# Mutating a minibinder against a Sycon ciliatum acetyltransferase-like protein

The target is thialysine N-epsilon-acetyltransferase-like isoform X1 from Sycon ciliatum, possibly a single domain of it.

Target sequence: MSVKDLKETMAEPVRLREATAEDMPAVSGLLKAFLPFVEEPGLHEMVTTEDLIRDGFGDRRYFTILLLELVKDGEAALAIGYTMYFYKYSYGGRSLYMEAIFVLPEHHRKGYGKVIMRHLAKLALENHCRSLTWQGVLDRPSANFYRSLGAKDRSDVSDFQLDVEGMMGLIEGAT

Starting minibinder sequence: MRFKGKKLTPEQREEAKERLKKYLGEDVSDEDLDDLIDFAANFVGDFDLSPAQFVSVVYAFYKNPEAIEKLSKQ

Modelled complex:
Amino acid sequence: MSVKDLKETMAEPVRLREATAEDMPAVSGLLKAFLPFVEEPGLHEMVTTEDLIRDGFGDRRYFTILLLELVKDGEAALAIGYTMYFYKYSYGGRSLYMEAIFVLPEHHRKGYGKVIMRHLAKLALENHCRSLTWQGVLDRPSANFYRSLGAKDRSDVSDFQLDVEGMMGLIEGAT
Amino acid sequence: MRFKGKKLTPEQREEAKERLKKYLGEDVSDEDLDDLIDFAANFVGDFDLSPAQFVSVVYAFYKNPEAIEKLSKQ
């Protein structure tokens, strides 16, 4: 191991912890501080802390969040990122779907993205999933990171969407 | 031990600063840190947080003044 390799491997200790409802203000902060959505009108269309508590910890759970925490002095002291996931089912069986992965930019290039992805892969295998799946923007630097992990982009498959107005229009047009 | 953002006691504010100084750069003035804490306190409102949870909110905004400005004008 070279001196350069030693310097590159001296990142701060981190852990992943399942978030509780009490963590949702911090998750909301991470979501809002660094998303490109800070433009109108997307800003007030974003989930609120109350939405996250309702939908993550209410009668039906729509997602699970793991917090990436920087551990200092033996304590989990600081949330510096998160991942959000749920399980989905298709003709290929159960998969773990990663809806989001985020690490604060000042903590990039420390291997933390890989820490998260390894944990999700382990979790997926422990839960008998046949895949770990997600969507990414192919022309962003994150796509290179995903490919470096051995992930393959799938062929030209697009998601279709009807927003609320579109859904209402469709319903109202029925006879 | 629990933090309610809008009602931070002086003791809670100092605890938050002590925790944050472990992670922040040396060039953050005490005034800048107070401003960040004030923003985070308003952002979390009445939610009841541990010290670590509150500090995480402050830290999420630490290097993003654009987000602070936009959210403050809302």

Every structure here is predicted, and each reported effect rests on a computed assessment of the interface, not on measurement.

Step 1. The binder mutations R2K and F39I are predicted to impair binding. Binder Arg2, in a loop, forms a salt bridge with target Glu22, while Phe39 in binder helix 2 has no stable contact. Lysine keeps the charge, but the mutant cannot be placed reliably on the target, so the cause is unclear. The starting sequence remains the working design.

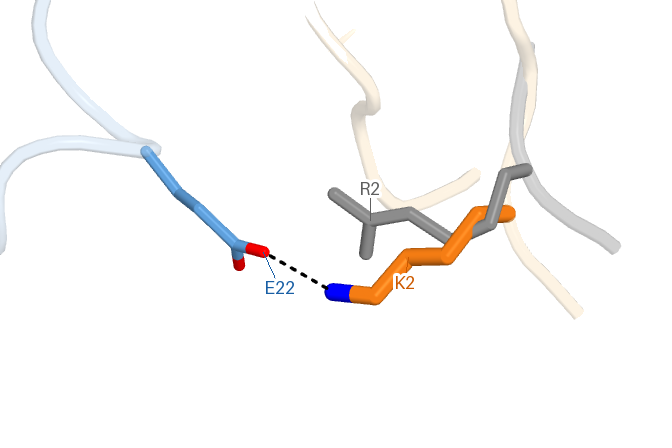
R2K beside target Glu22, with the old side chain in gray, the new one in orange and the target in blue. The close-ups each come from a single predicted structure, whose polar contacts are dashed; only those that persist from model to model count as bonds in the text.

Step 2. K22S and Y23F, in helix 1, are predicted to be neutral and are not kept. Serine preserves the hydrogen bond to target Lys72, which uses the binder's backbone. Phenylalanine, like tyrosine, lies against target Leu70, Lys72 and Leu78, and it also reaches Ala76 and Ala77. The tyrosine hydroxyl thus appears dispensable on this largely nonpolar patch.

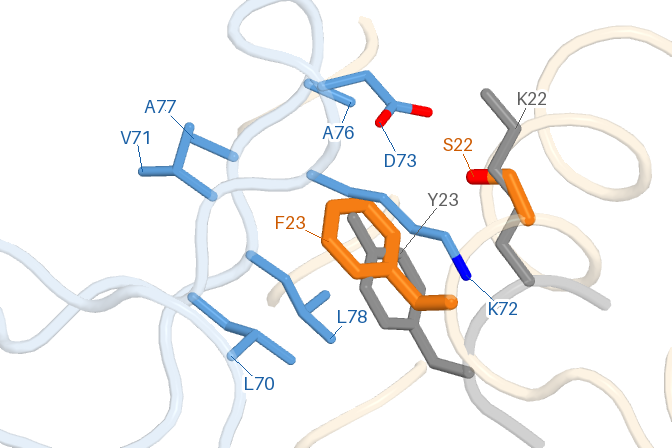
Y23F and K22S with target Leu70, Lys72, Ala76, Ala77 and Leu78.

Step 3. Together, R2M, L49F, S56G and K70P are predicted to diminish binding sharply, and they are discarded. No dependable complex emerges, so explanations are tentative. Methionine cannot form the salt bridge to target Glu22, and glycine lacks the hydroxyl with which binder Ser56 can bond to the backbone of target Ala79. Glycine and proline may also destabilize binder helices 3 and 4.

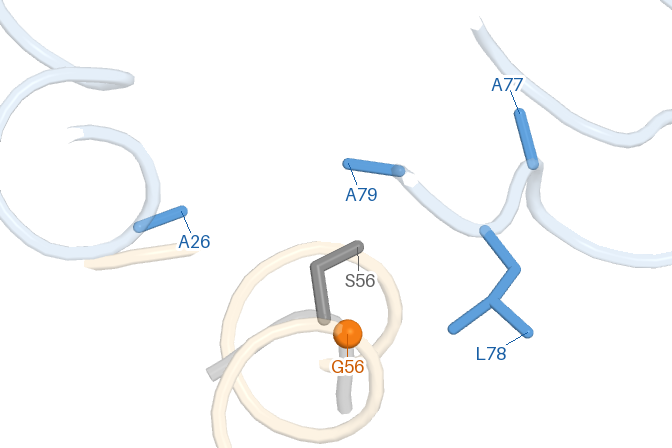
S56G near target Ala26, Leu78 and Ala79.

Step 4. F43A, in helix 2, is predicted to leave binding essentially unchanged. The phenyl ring rests on target Ser28, Gly29 and Lys32, whereas alanine makes a backbone hydrogen bond to Lys32. Other contacts shift, with binder Val44 now meeting target Pro25, which may offset the missing ring. The working design retains Phe43.

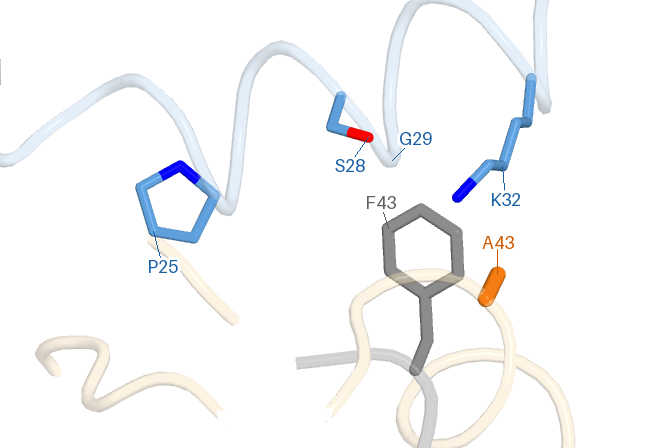
F43A opposite target Ser28, Gly29 and Lys32.

Step 5. F61Y is predicted to be deleterious and is dropped. Phe61, in binder helix 3, sits against target Gly29 and Ala33, small residues that let a ring approach their helix closely. An added hydroxyl may be awkward to accommodate in this version of the binder, but there is no trustworthy model of the mutant complex to confirm it.

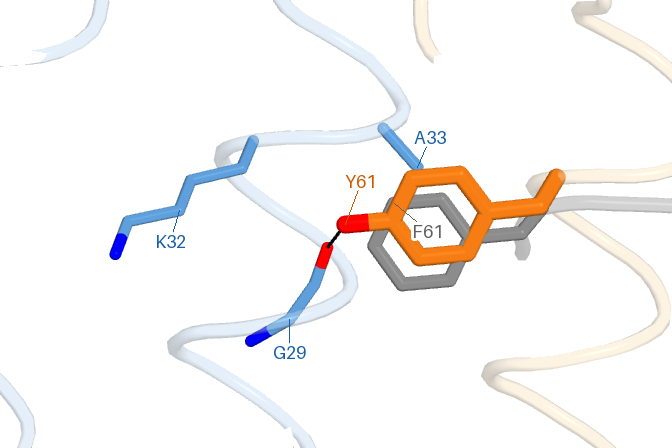
F61Y facing target Gly29, Lys32 and Ala33.

Step 6. N64W is predicted to impair binding severely. Binder Asn64, in the loop after helix 3, hydrogen-bonds to the backbone of target Ala33 and touches Phe34. With tryptophan, the binder's placement becomes uncertain. The bulky indole probably cannot reproduce the small amide's close polar contact, and asparagine stays.

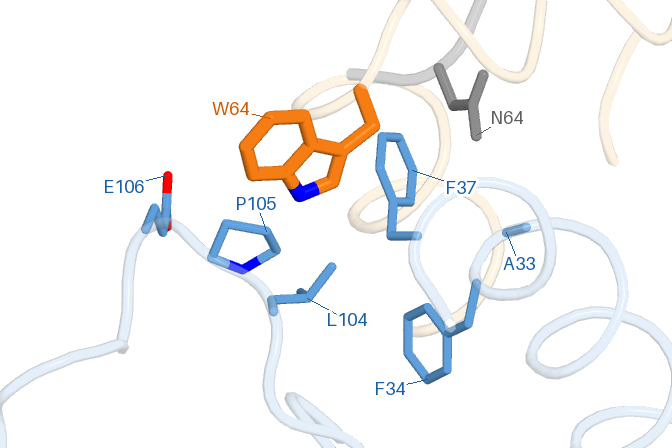
N64W among target Ala33, Phe34, Phe37 and Pro105.

Step 7. Y23W and D48E are predicted to improve binding. Binder Trp23 meets the same target residues as tyrosine, Leu70, Lys72 and Leu78, and its larger ring may cover them more fully. Binder loop position 48 has no lasting contact with either side chain, making tryptophan the likelier contributor, although neither mutation is tested alone. Both enter the working design.

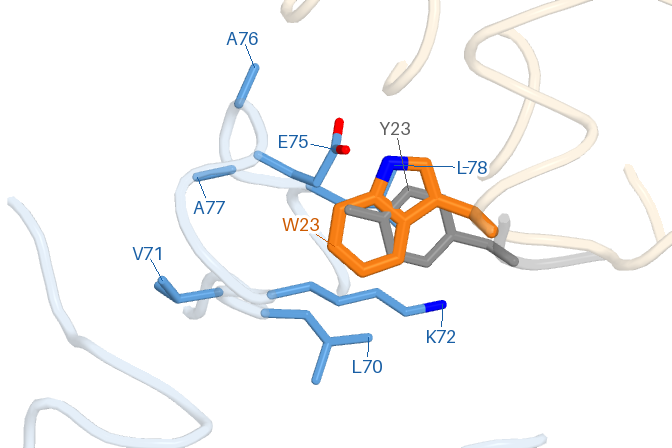
Y23W against target Leu70, Lys72 and Leu78.

Step 8. A52K and F61N, both in helix 3, are predicted to be strongly deleterious. Binder Lys52 gains a hydrogen bond to the backbone of target Glu75. However, binder Asn61 only grazes target Ala33, whereas phenylalanine covers Gly29 and Lys32. Lost aromatic packing is a plausible cause, though the lysine may share responsibility. Neither is retained.

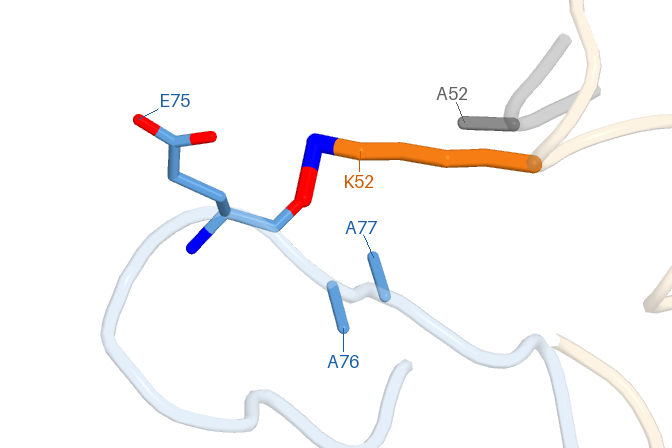
A52K beside target Glu75, Ala76 and Ala77.

Step 9. The combination F47Y, S56P, N64D and E66Q is predicted to diminish binding and is set aside. Binder positions 56 and 64 lose their hydrogen bonds to the target backbone at Ala79 and Ala33. Neither proline nor a charged aspartate has a side-chain donor, and proline may distort helix 3. A new salt bridge from binder Lys63 to target Glu106 apparently does not compensate.

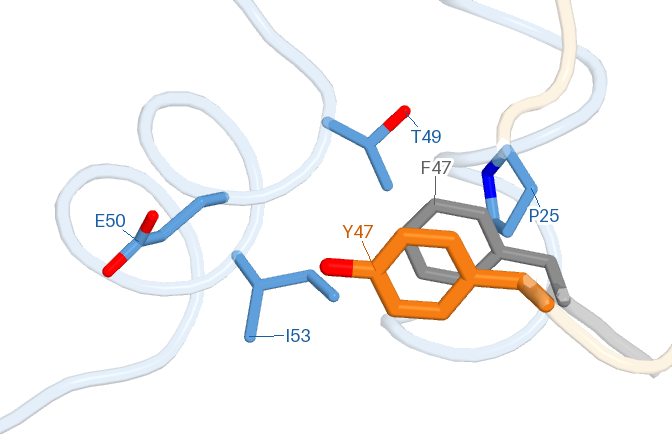
F47Y with target Pro25, Thr49, Glu50 and Ile53.

Step 10. K22Y, F47Y, V55I and F61Y are predicted to be neutral as a group. Binder Tyr47 hydrogen-bonds to target Glu50, and binder Ile55 reaches target Leu78, but replacing binder Lys22 removes a salt bridge to target Glu75. Binder Tyr61 now bonds to the target backbone at Gly29 and Ala33, so its penalty in step 5 may depend on context or be masked here. The working design is unchanged.

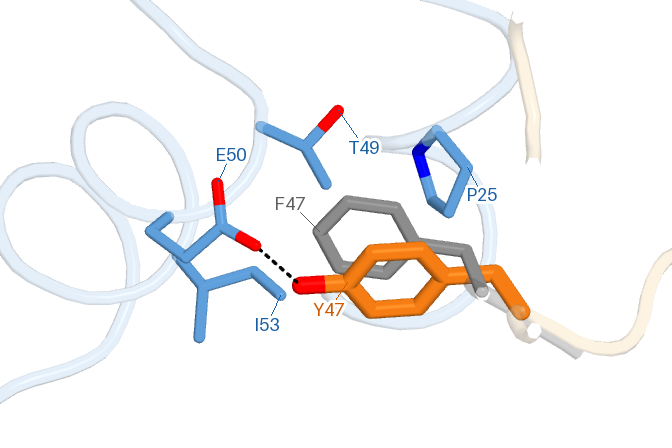
F47Y near target Pro25, Thr49, Glu50 and Ile53.

Step 11. D30E and A52S are predicted to impair binding and are not adopted. Position 30 in binder helix 2 has no persistent target contact before or after, and binder Ser52, like alanine, merely brushes target Ala76 and Ala77. Contacts elsewhere are both gained and lost, offering no clear explanation.

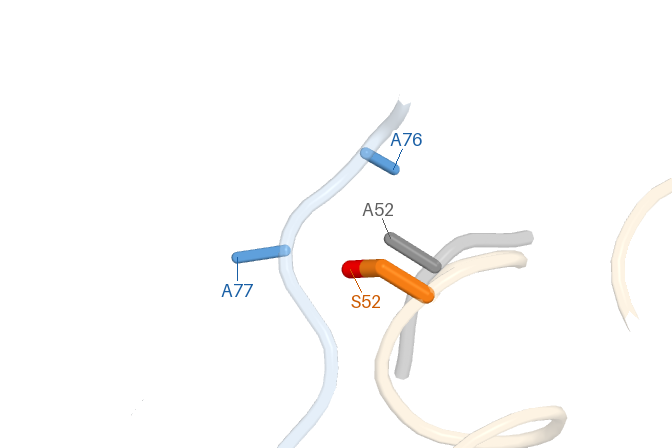
A52S next to target Ala76 and Ala77.

Step 12. F47D, K63G, E66K and L71W are predicted to boost binding. In binder helix 4, Leu71 touches target Lys32 and Leu35; tryptophan hydrogen-bonds to the Lys32 backbone and spreads over Lys32, Gly42, Leu43 and Met46. Binder Asp47, in a loop, gives up target Glu50 and Ile53 but gains a hydrogen bond to Thr49. Binder Gly63 edges toward target Glu106, while binder Lys66 loses contact with target Pro36. The new hydrogen bonds may help, but credit cannot be divided. All four mutations are carried forward.

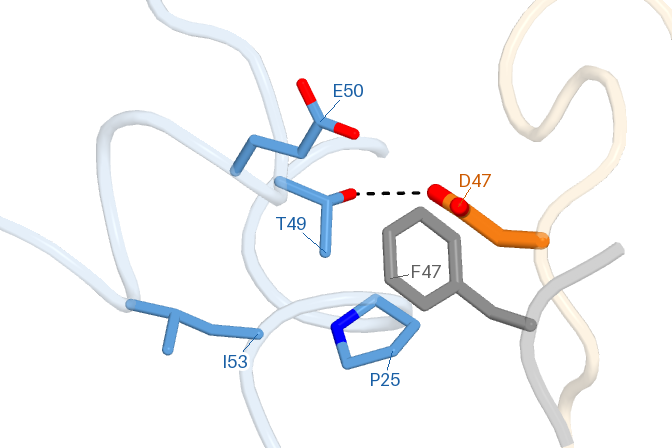
F47D alongside target Pro25, Thr49, Glu50 and Ile53.

Step 13. W23Y and A52S are predicted to be deleterious, so both are discarded. Binder Tyr23 bonds to the backbone of target Ala76 and still touches Leu78, but loses Leu70 and Lys72. This fits a preference for the larger ring, although A52S also appears in step 11 and could contribute despite its marginal contacts.

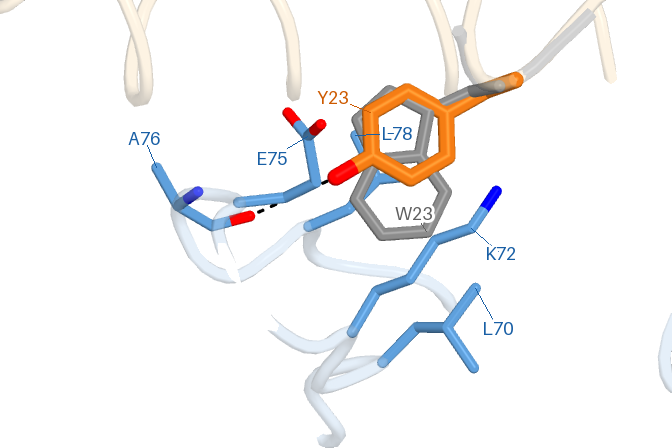
W23Y with target Leu70, Lys72, Ala76 and Leu78.

Step 14. K70Y, in helix 4, is predicted to be beneficial and joins the working design. Lysine's salt bridge to target Glu40 gives way to tyrosine packing against target Leu35. Elsewhere, binder Gly63 gains a backbone-to-backbone hydrogen bond with target Glu106, and binder Asn64 meets target Pro105. Nonpolar contact and this adjusted fit may be worth more than an ion pair that competes with water.

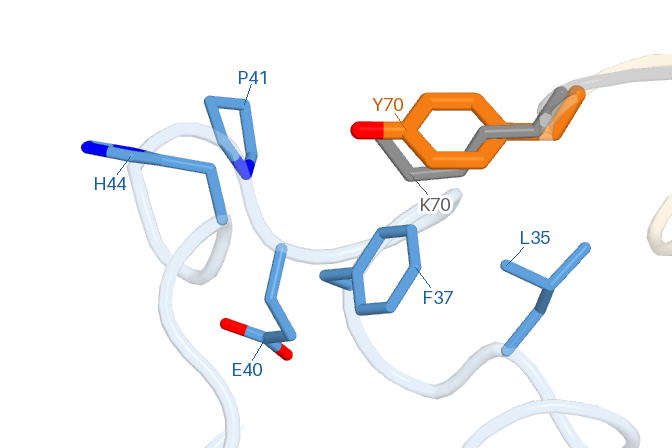
K70Y near target Leu35, Phe37 and Glu40.

Step 15. G63V and Y70S are predicted to diminish binding greatly and are rejected. Binder Val63 touches target Leu104 and Glu106 but loses the backbone hydrogen bond, perhaps because its branched side chain prevents a close approach. Binder Ser70 gives up target Leu35 and only skims Pro36. Either loss, or both, could account for the effect.

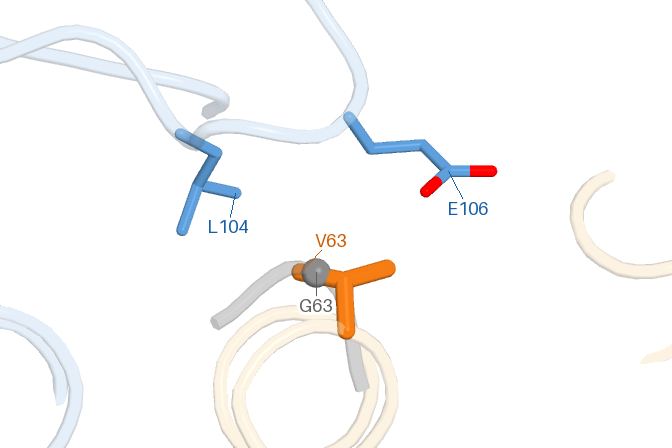
G63V beside target Leu104 and Glu106.

Step 16. F43A, made in the current working design, is again predicted to be neutral and is not kept. Alanine maintains the contact with target Lys32 and adds a backbone hydrogen bond to it. Agreement across two backgrounds suggests that this ring contributes little.

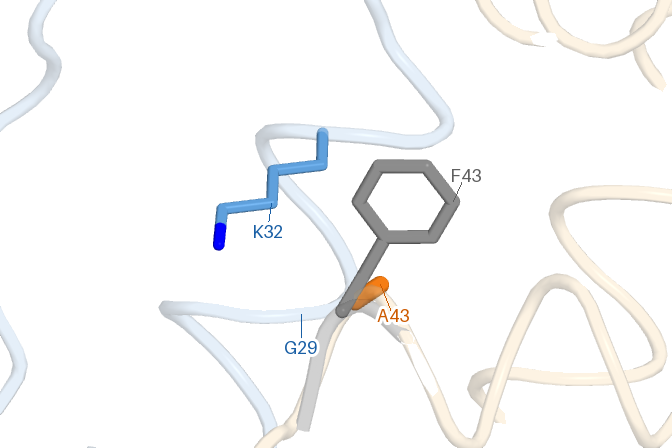
F43A with target Gly29 and Lys32.

The best design is the one reached in step 14, and it is predicted to bind far better than the starting sequence. It carries Y23W, F47D, D48E, K63G, E66K, K70Y and L71W, and its interface is modelled with confidence.

Final sequence: MRFKGKKLTPEQREEAKERLKKWLGEDVSDEDLDDLIDFAANFVGDDELSPAQFVSVVYAFYGNPKAIEYWSKQ

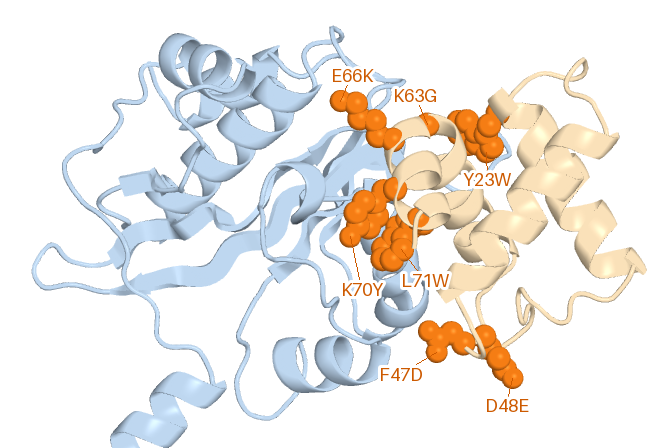
The final complex, with the target in pale blue, the binder in pale orange and side chains that differ from the start as orange spheres.

For this target, the predictions favor aromatic side chains at several separate patches. Binder Trp23 covers target Leu70, Lys72 and Leu78, binder Phe61 lies on target Lys32 and Ala33, and binder Tyr70 and Trp71 meet target Leu35. Of the retained mutations, only K70Y shows its predicted benefit in isolation. Helix 3 also places Val57 against target Ala26, Gly29 and Leu30, and Tyr59 against target Leu78, Ile80 and Leu104, though neither position is varied.

Around these patches, the predictions favor small residues that hydrogen-bond to the target: binder Ser56, Gly63 and Asn64 to the backbone of target Ala79, Glu106 and Ala33, respectively, and binder Asp47 to target Thr49. Binder position 43 accepts either phenylalanine or alanine. The predictions disfavor tryptophan at binder position 64 and, as a lone change to the starting design, tyrosine at 61. With less certainty, because they come from combined mutations, they also argue against serine at 52 or 70, glycine or proline at 56, asparagine at 61, valine at 63 and aspartate at 64.